User: The target is a phage gp6-like head-tail connector protein, possibly just one domain of it: MELNSLKKYLRIDHDLDDNLLLMLQEVAEKFILSSIEVKKTSDERFDYAVTLLVSSWYENRVATTTQALQEIPFGVTALIHQLRGLEHGSNTNE
The starting design is an antibody Fv, numbered sequentially along each chain: VH: EVQLVESGGGLVQPGGSLRLSCAASGFTFSNDYIHWVRQAPGKGLEWVAKILFSTGLKYYADSVKGRFTISADTSKNTAYLQMNSLRAEDTAVYYCSRTEFGAYSNGFQYWGQGTLVTVSS VL: DIQMTQSPSSLSASVGDRVTITCRASQDISGFLAWYQQKPGKAPKLLIYSYDDLQSGVPSRFSGSRSGTDFTLTISSLQPEDFATYYCQQDFNPPLWTFGQGTKVEIK

Computed backbone of the complex, before any changes:
Amino acid sequence: MELNSLKKYLRIDHDLDDNLLLMLQEVAEKFILSSIEVKKTSDERFDYAVTLLVSSWYENRVATTTQALQEIPFGVTALIHQLRGLEHGSNTNE
Amino acid sequence: EVQLVESGGGLVQPGGSLRLSCAASGFTFSNDYIHWVRQAPGKGLEWVAKILFSTGLKYYADSVKGRFTISADTSKNTAYLQMNSLRAEDTAVYYCSRTEFGAYSNGFQYWGQGTLVTVSS
Amino acid sequence: DIQMTQSPSSLSASVGDRVTITCRASQDISGFLAWYQQKPGKAPKLLIYSYDDLQSGVPSRFSGSRSGTDFTLTISSLQPEDFATYYCQQDFNPPLWTFGQGTKVEIK
């Protein structure tokens, strides 16, 4: 995922936080891959999950300096579940 | 084809300074990290520092933080390690290596030949 | 800090032997582990990345596996050119402890 795409999603029009965003992106990518328990995924929901997670951490960093960057937004949890089902085979309700 | 060549090693007294270079060829920089990894005589590998060429994002091992500075000149395809306040424990062969940015990097695929730094009183 | 602990520190084996080297991470690193071979006087050479993906040009006698935080490098039939020191390395939480201490493989 490109930095400029992430900045567009976050509505950031400056370069002051570029290195922070890149750091958060790498951490988020590794976290999502670890959580879905795969080495790689080609599914487009991966980039979206990474974007949501980085967005949450970036905004929470501004809102409070004492909170851990470990909180997982509800939308990210749902995407992790979908990606796990895709990569490992899901239990179908049908 | 990626090639990496280290230079600038030598003998220096404790407290001295030395600047290492890692010249790269065979690629156009994009989302690339250049790393420094060192190996003390008879010892294992120790990661030292890395820089993302596109933005200057830098990371340092705790053992060198505050004493070493990594930098890059993308126009010369070269990374640098400025080593200040050198100590005997900094004696090592210093290697440079390259990885891609992101979670899909394939480890340290490219290594230079290394350059020896000896810190001795 | 993530510590990578290799065992054994050294071993001796005969040509044709099956050799296994283990590497344990002090915490979960997912599959972000690589194996390197280093011969005396040479730079390290990447053998395996992502714990079990074989680097291009590496002989198929080399393989990797994972069980939780325990990682194994296997040489299925040791050759004379496999005399070397082997290192594991993690890149899950940079820039912390990234290499194991090494395992020296000597040919008997």
How does it sit on the target?

Expert: All structures and binding effects here are computed, not measured. The Fv lies along a helical stretch of the target, N19 to S34, and reaches the loop beyond.

Heavy-chain T55 and L57 meet target N19, while heavy-chain Y33, F101 and G102 surround target E26. Heavy-chain A103 hydrogen-bonds through its backbone to target E29, and heavy-chain Y104 extends to target L33, K40, T41 and F46. Light-chain F32, D91 and F92 gather at target K30, and light-chain S50 through D53 hold target K39.

User: Is light-chain P94R predicted to compromise binding relative to the starting design?

Expert: Yes, severely. This CDR-L3 proline only grazes target K30, and the arginine variant has no reliable pose. A long, positively charged side chain may be unwelcome so near a lysine.

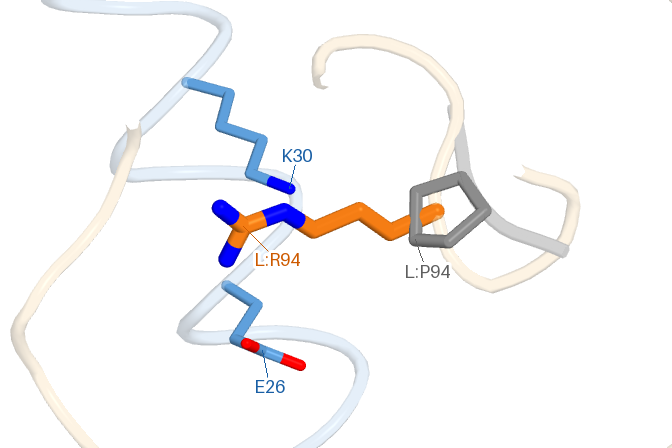
Light-chain P94R laid onto the earlier pose near target E26 and K30, with the old side chain gray, the new one orange and target residues blue. Dashes in these pictures mark polar contacts in a single prediction; the text follows the consensus of the predictions, so the two can differ.

User: True or false: heavy-chain Y33H makes the Fv a weaker predicted binder.

Expert: True, much weaker. In CDR-H1, Y33 rests against target E26 and hydrogen-bonds to it. With histidine, the Fv cannot be placed with confidence. The shorter side chain probably cannot reach the carboxylate as the tyrosine hydroxyl does.

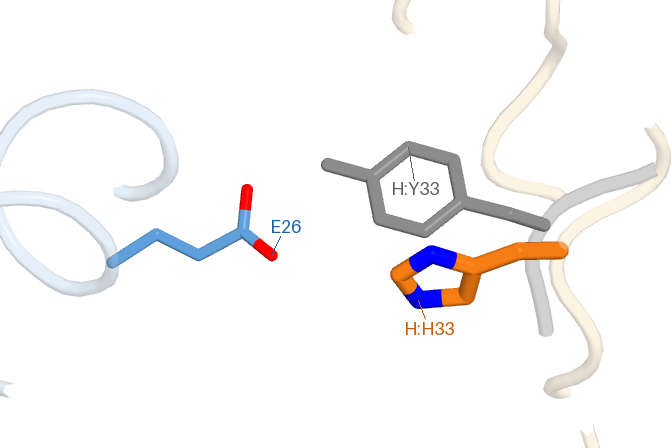
Heavy-chain Y33H laid onto the earlier pose beside target E26.

User: Is the heavy-chain T55L+L57Y variant expected to bind more strongly than the running best?

Expert: No, more weakly. In CDR-H2, T55 hydrogen-bonds to target N19 and touches L22, while L57 leans on N19. The variant's pose is uncertain. Leucine lacks threonine's hydroxyl and tyrosine adds bulk, so either substitution could be responsible.

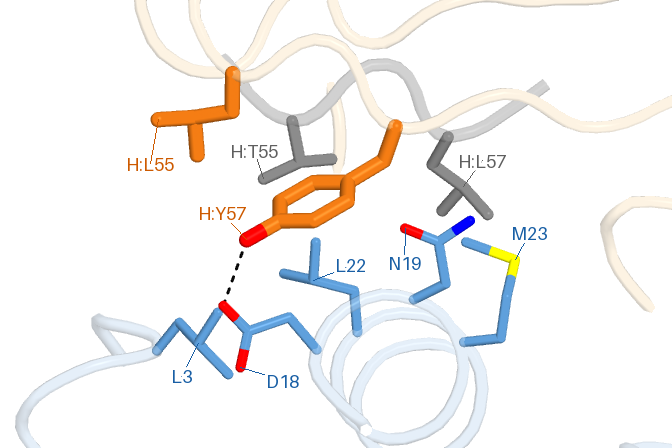
Heavy-chain T55L+L57Y with target L3, D18, N19, L22 and M23.

User: Assume heavy-chain F101L is introduced. Is binding predicted to drop?

Expert: Yes, sharply. This CDR-H3 phenylalanine lies across target L22 and E26, and no dependable pose emerges with leucine. Both are hydrophobic, which suggests that the broad, flat ring matters here.

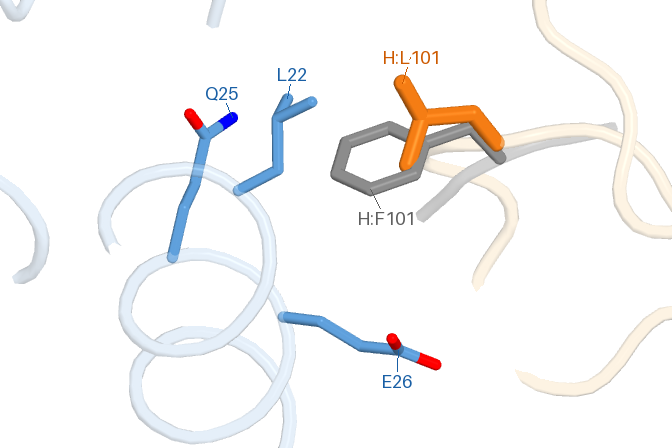
Heavy-chain F101L with target L22, Q25 and E26.

User: Does light-chain P94V compromise predicted binding?

Expert: No, it's an improvement. Where proline only brushes target K30, valine nestles against both V27 and K30. A compact, uncharged branch seems to suit this patch of valine and lysine hydrocarbon in a way arginine does not. P94V is carried forward as the running best.

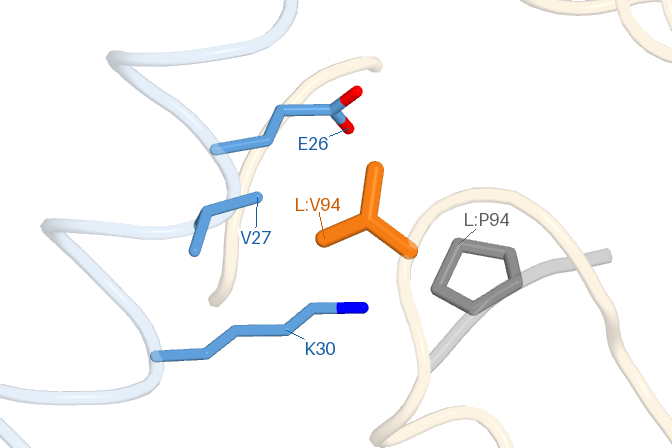
Light-chain P94V with target E26, V27 and K30.

User: True or false: heavy-chain Y33H + light-chain Y51A weakens modelled binding.

Expert: True, greatly. The substitutions remove the tyrosine bonded to target E26 and a CDR-L2 ring lying against target K39, leaving no trustworthy pose. Y33H is damaging by itself, so this says little about Y51A.

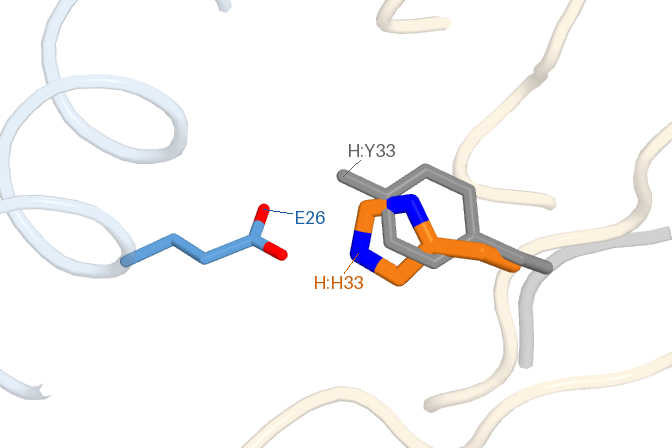
Heavy-chain Y33H beside target E26.

User: Is the heavy-chain Y104L variant a stronger predicted binder than the running best?

Expert: No, far weaker. In the running best, this CDR-H3 tyrosine sits against target L33 and K40 and hydrogen-bonds to the T41 backbone. The leucine variant has no settled pose. It gives up both ring and hydroxyl, and either loss may matter.

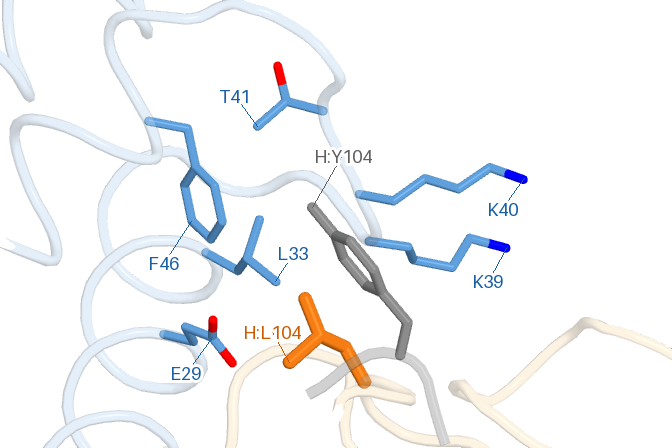
Heavy-chain Y104L with target E29, L33, K39, K40, T41 and F46.

User: Assume heavy-chain L57H+Y104F + light-chain D53G are introduced. Is binding predicted to drop?

Expert: Yes, steeply. The variant replaces the leucine against target N19, removes the hydroxyl that reaches the target T41 backbone, and deletes a salt bridge to target K39. Its placement is unreliable, and the blame cannot be divided among the substitutions.

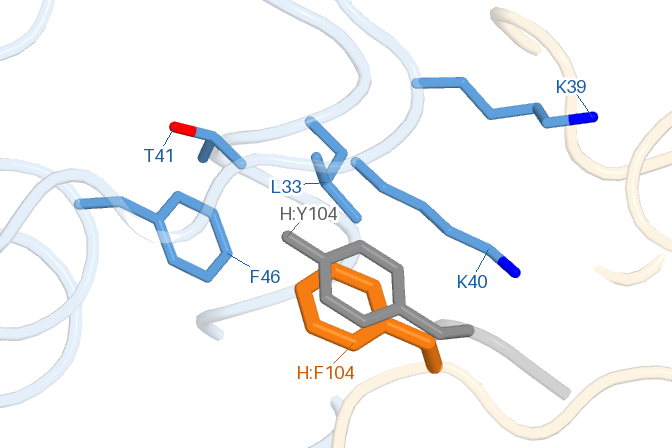
Heavy-chain Y104F with target L33, K39, K40, T41 and F46.

User: Is heavy-chain L57H alone expected to compromise binding?

Expert: Yes, badly. Leucine leans on target N19, whereas histidine hydrogen-bonds to D18 and touches D18, N19 and L22. Heavy-chain K58 and Y59 also gain hydrogen bonds to N19.

However, heavy-chain T55 loses its hold on target N19 and L22, and light-chain V94 parts from target V27. The new contacts apparently fail to repay the ones they displace.

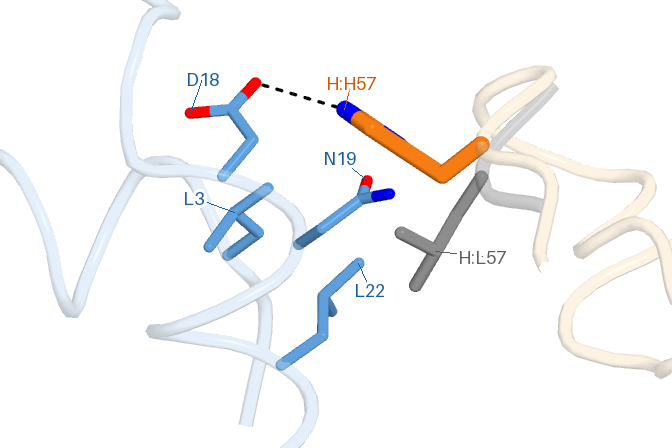
Heavy-chain L57H with target L3, D18, N19 and L22, the old binder laid onto the new pose.

User: True or false: heavy-chain Y33H by itself weakens predicted binding of the current running best.

Expert: True, again by a wide margin. The tyrosine's bond to target E26 is given up, and no convincing pose results. Having valine at light-chain 94 does not make histidine tolerable here.

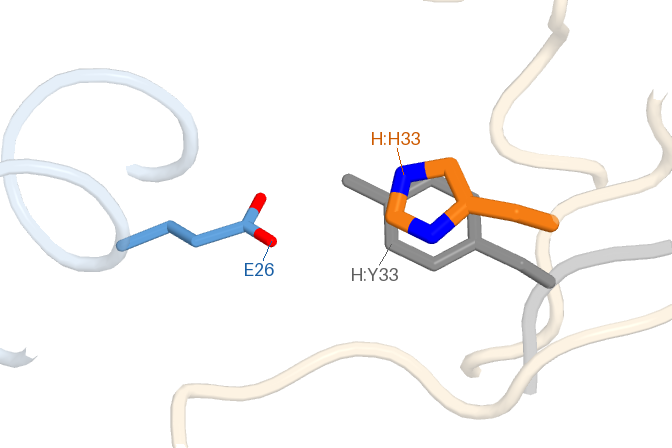
Heavy-chain Y33H beside target E26.

User: Is the heavy-chain F101Y+F108L variant modelled as a stronger binder than the running best?

Expert: Yes, stronger. F101 touches target L22, Q25 and E26. Tyrosine keeps the L22 and E26 contacts and adds a hydrogen bond to the L22 backbone. Heavy-chain T55 gains a backbone hydrogen bond to target N19, though heavy-chain Y33 no longer presses against E26.

Heavy-chain 108, also in CDR-H3, has no lasting target contact before or after. A retained ring with an added hydroxyl is a plausible explanation, but the substitutions are not separated. Both enter the running best.

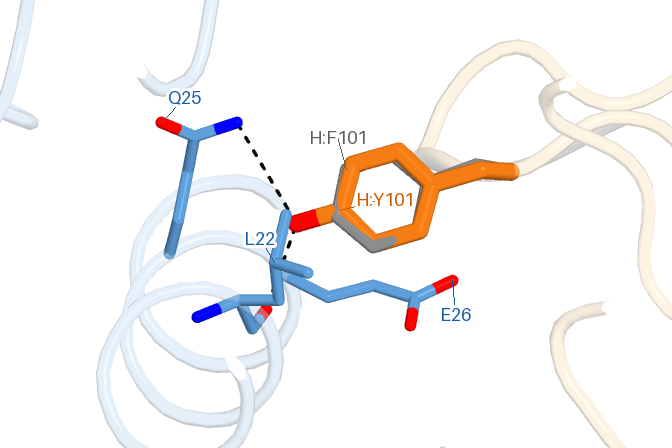
Heavy-chain F101Y with target L22, Q25 and E26.

User: Assume heavy-chain Q109E + light-chain G31P are introduced. Is binding predicted to drop?

Expert: No, it's predicted to stay about level. Heavy-chain 109 in CDR-H3 makes no steady target contact either way. In CDR-L1, proline reaches target K39, which glycine does not. Light-chain S30 trades its close contact with target S34 for a backbone hydrogen bond, and light-chain F32 gains target L33.

Meanwhile, heavy-chain Y104 takes over the contact with target E29 from A103 but loses K40. These changes may cancel, and the running best stands.

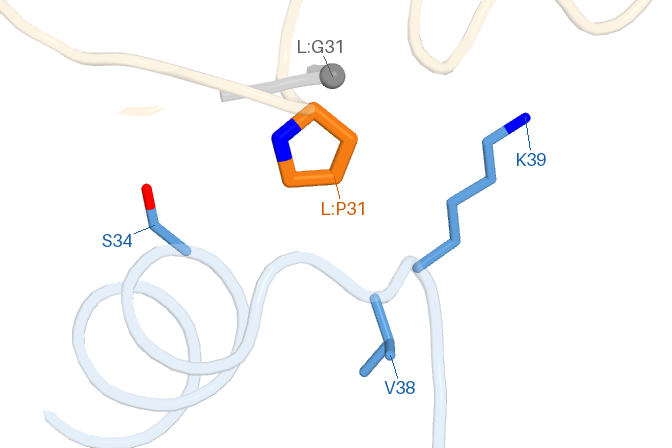
Light-chain G31P with target S34, V38 and K39.

User: Does heavy-chain G56R + light-chain D52Q compromise modelled binding?

Expert: Yes, heavily. G56 in CDR-H2 scarcely meets target N19, while D52 forms a salt bridge with target K39. The variant has no credible pose. Neutral glutamine cannot supply that charge pairing, and arginine may crowd the heavy-chain loop, so either could be the cause.

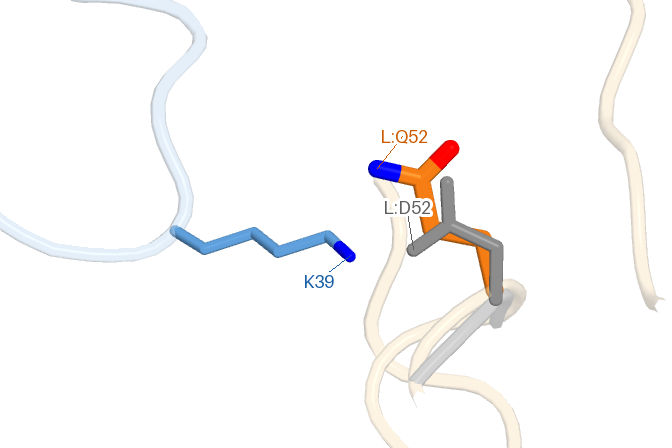
Light-chain D52Q laid onto the earlier pose beside target K39.

User: True or false: light-chain G31P+F32W+L96T makes the Fv a weaker predicted binder.

Expert: False; its predicted binding barely shifts. Proline again meets target K39. Tryptophan spreads over target K30, L33 and S34, where phenylalanine covers only K30. Position 96 in CDR-L3 has no steady target contact with either residue.

Light-chain S30 again bonds to target S34, light-chain D53 closes on K39, and heavy-chain Y33 settles back against E26. The larger ring seems to fit, but the extra contact brings no clear gain, and none of these substitutions is kept.

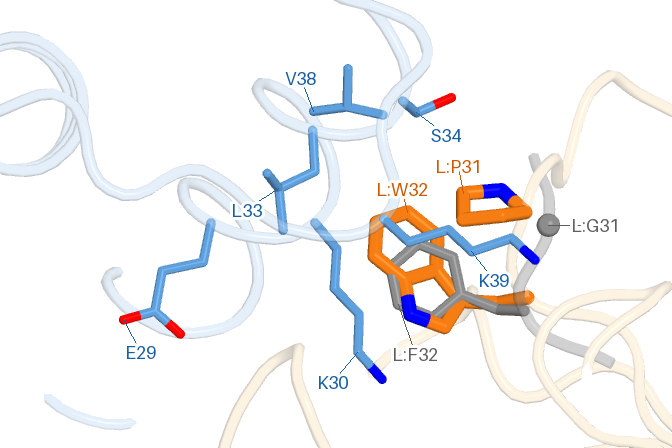
Light-chain F32W+G31P with target E29, K30, L33, S34, V38 and K39.

User: Is the heavy-chain Q109E + light-chain G31P+D91Y variant a stronger predicted binder than the running best?

Expert: Yes, stronger, and it becomes the running best. Light-chain P31 touches target K39, S30 bonds to target S34, and F32 gains target L33. Heavy-chain Y33 regains its snug contact with E26, while E109 still has no steady contact.

Q109E+G31P without D91Y comes out about level, so D91Y makes the difference in this background. Yet this CDR-L3 position makes the same backbone hydrogen bond to target K30 with either residue, so its contacts don't explain the gain.

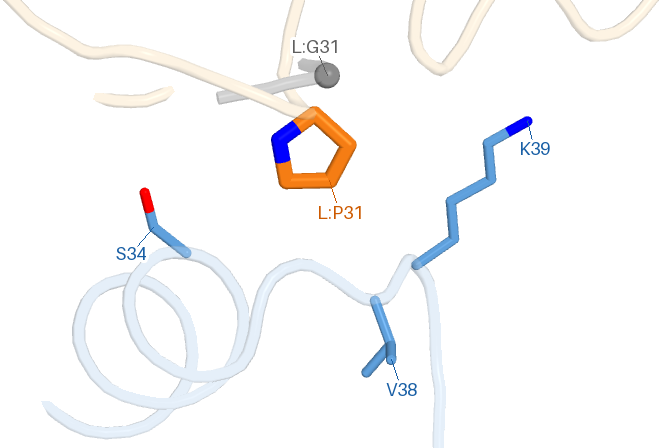
Light-chain G31P with target S34, V38 and K39.

User: Assume heavy-chain Y104M + light-chain F32I are introduced. Is binding predicted to drop?

Expert: Yes, a long way. Methionine still touches target L33 and K40 and reaches F46, but cannot make tyrosine's hydrogen bond to the T41 backbone. Isoleucine keeps target K30 but loses L33. The pose moves, heavy-chain Y59 leaves target M23, and light-chain S30 loses its bond to target S34.

Neither substitution is isolated, although every variant lacking the heavy-chain Y104 hydroxyl fares very poorly, which hints that it serves as an anchor.

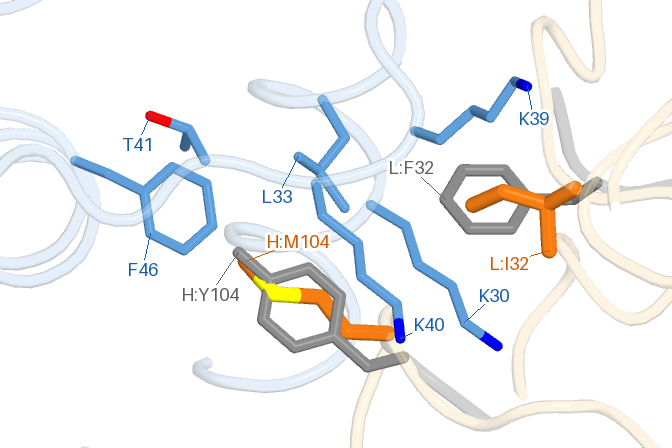
Heavy-chain Y104M + light-chain F32I with target K30, L33, K39, K40, T41 and F46.

User: Is heavy-chain Y59H predicted to compromise binding?

Expert: No, it roughly matches the running best. Either ring at this CDR-H2 position rests on target M23, and with histidine, heavy-chain L57 touches M23 too. This contact seems not to need tyrosine specifically. The substitution is not carried forward.

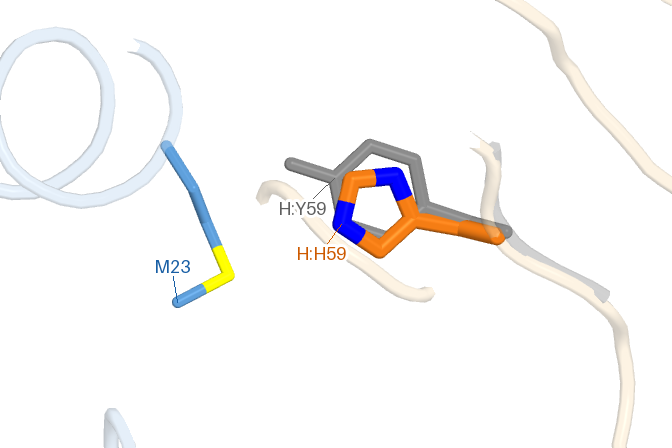
Heavy-chain Y59H beside target M23.

User: Which design is best overall?

Expert: It carries heavy-chain F101Y+F108L+Q109E and light-chain G31P+D91Y+P94V. It has a confidently modelled interface and is predicted to bind far better than the start.
Its sequence is: VH: EVQLVESGGGLVQPGGSLRLSCAASGFTFSNDYIHWVRQAPGKGLEWVAKILFSTGLKYYADSVKGRFTISADTSKNTAYLQMNSLRAEDTAVYYCSRTEYGAYSNGLEYWGQGTLVTVSS VL: DIQMTQSPSSLSASVGDRVTITCRASQDISPFLAWYQQKPGKAPKLLIYSYDDLQSGVPSRFSGSRSGTDFTLTISSLQPEDFATYYCQQYFNVPLWTFGQGTKVEIK

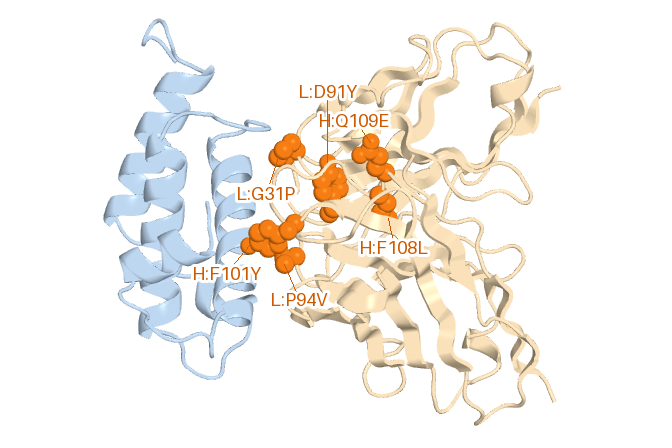
The whole final complex, with the target pale blue, the binder pale orange and side chains that differ from the start as orange spheres.

User: What does this target want from a binder?

Expert: The predictions favor aromatic side chains that can also hydrogen-bond: heavy-chain Y33 at target E26, heavy-chain Y104 across target L33 and K40 to the T41 backbone, and a ring at heavy-chain 101 over target L22 and E26, tyrosine in the best design.

At target N19, they favor keeping heavy-chain T55 and L57. Around target V27 and K30, they favor a compact hydrophobic valine at light-chain 94, with tyrosine at light-chain 91 and rings retained at light-chain 32 and 92. Target K39 is paired with acidic light-chain D52 and D53, though neither is tested alone.

They disfavor histidine at heavy-chain 33 or 57, leucine in place of the rings at heavy-chain 101 or 104, and arginine at light-chain 94. Added contacts do not guarantee better predicted binding, especially when they displace existing ones.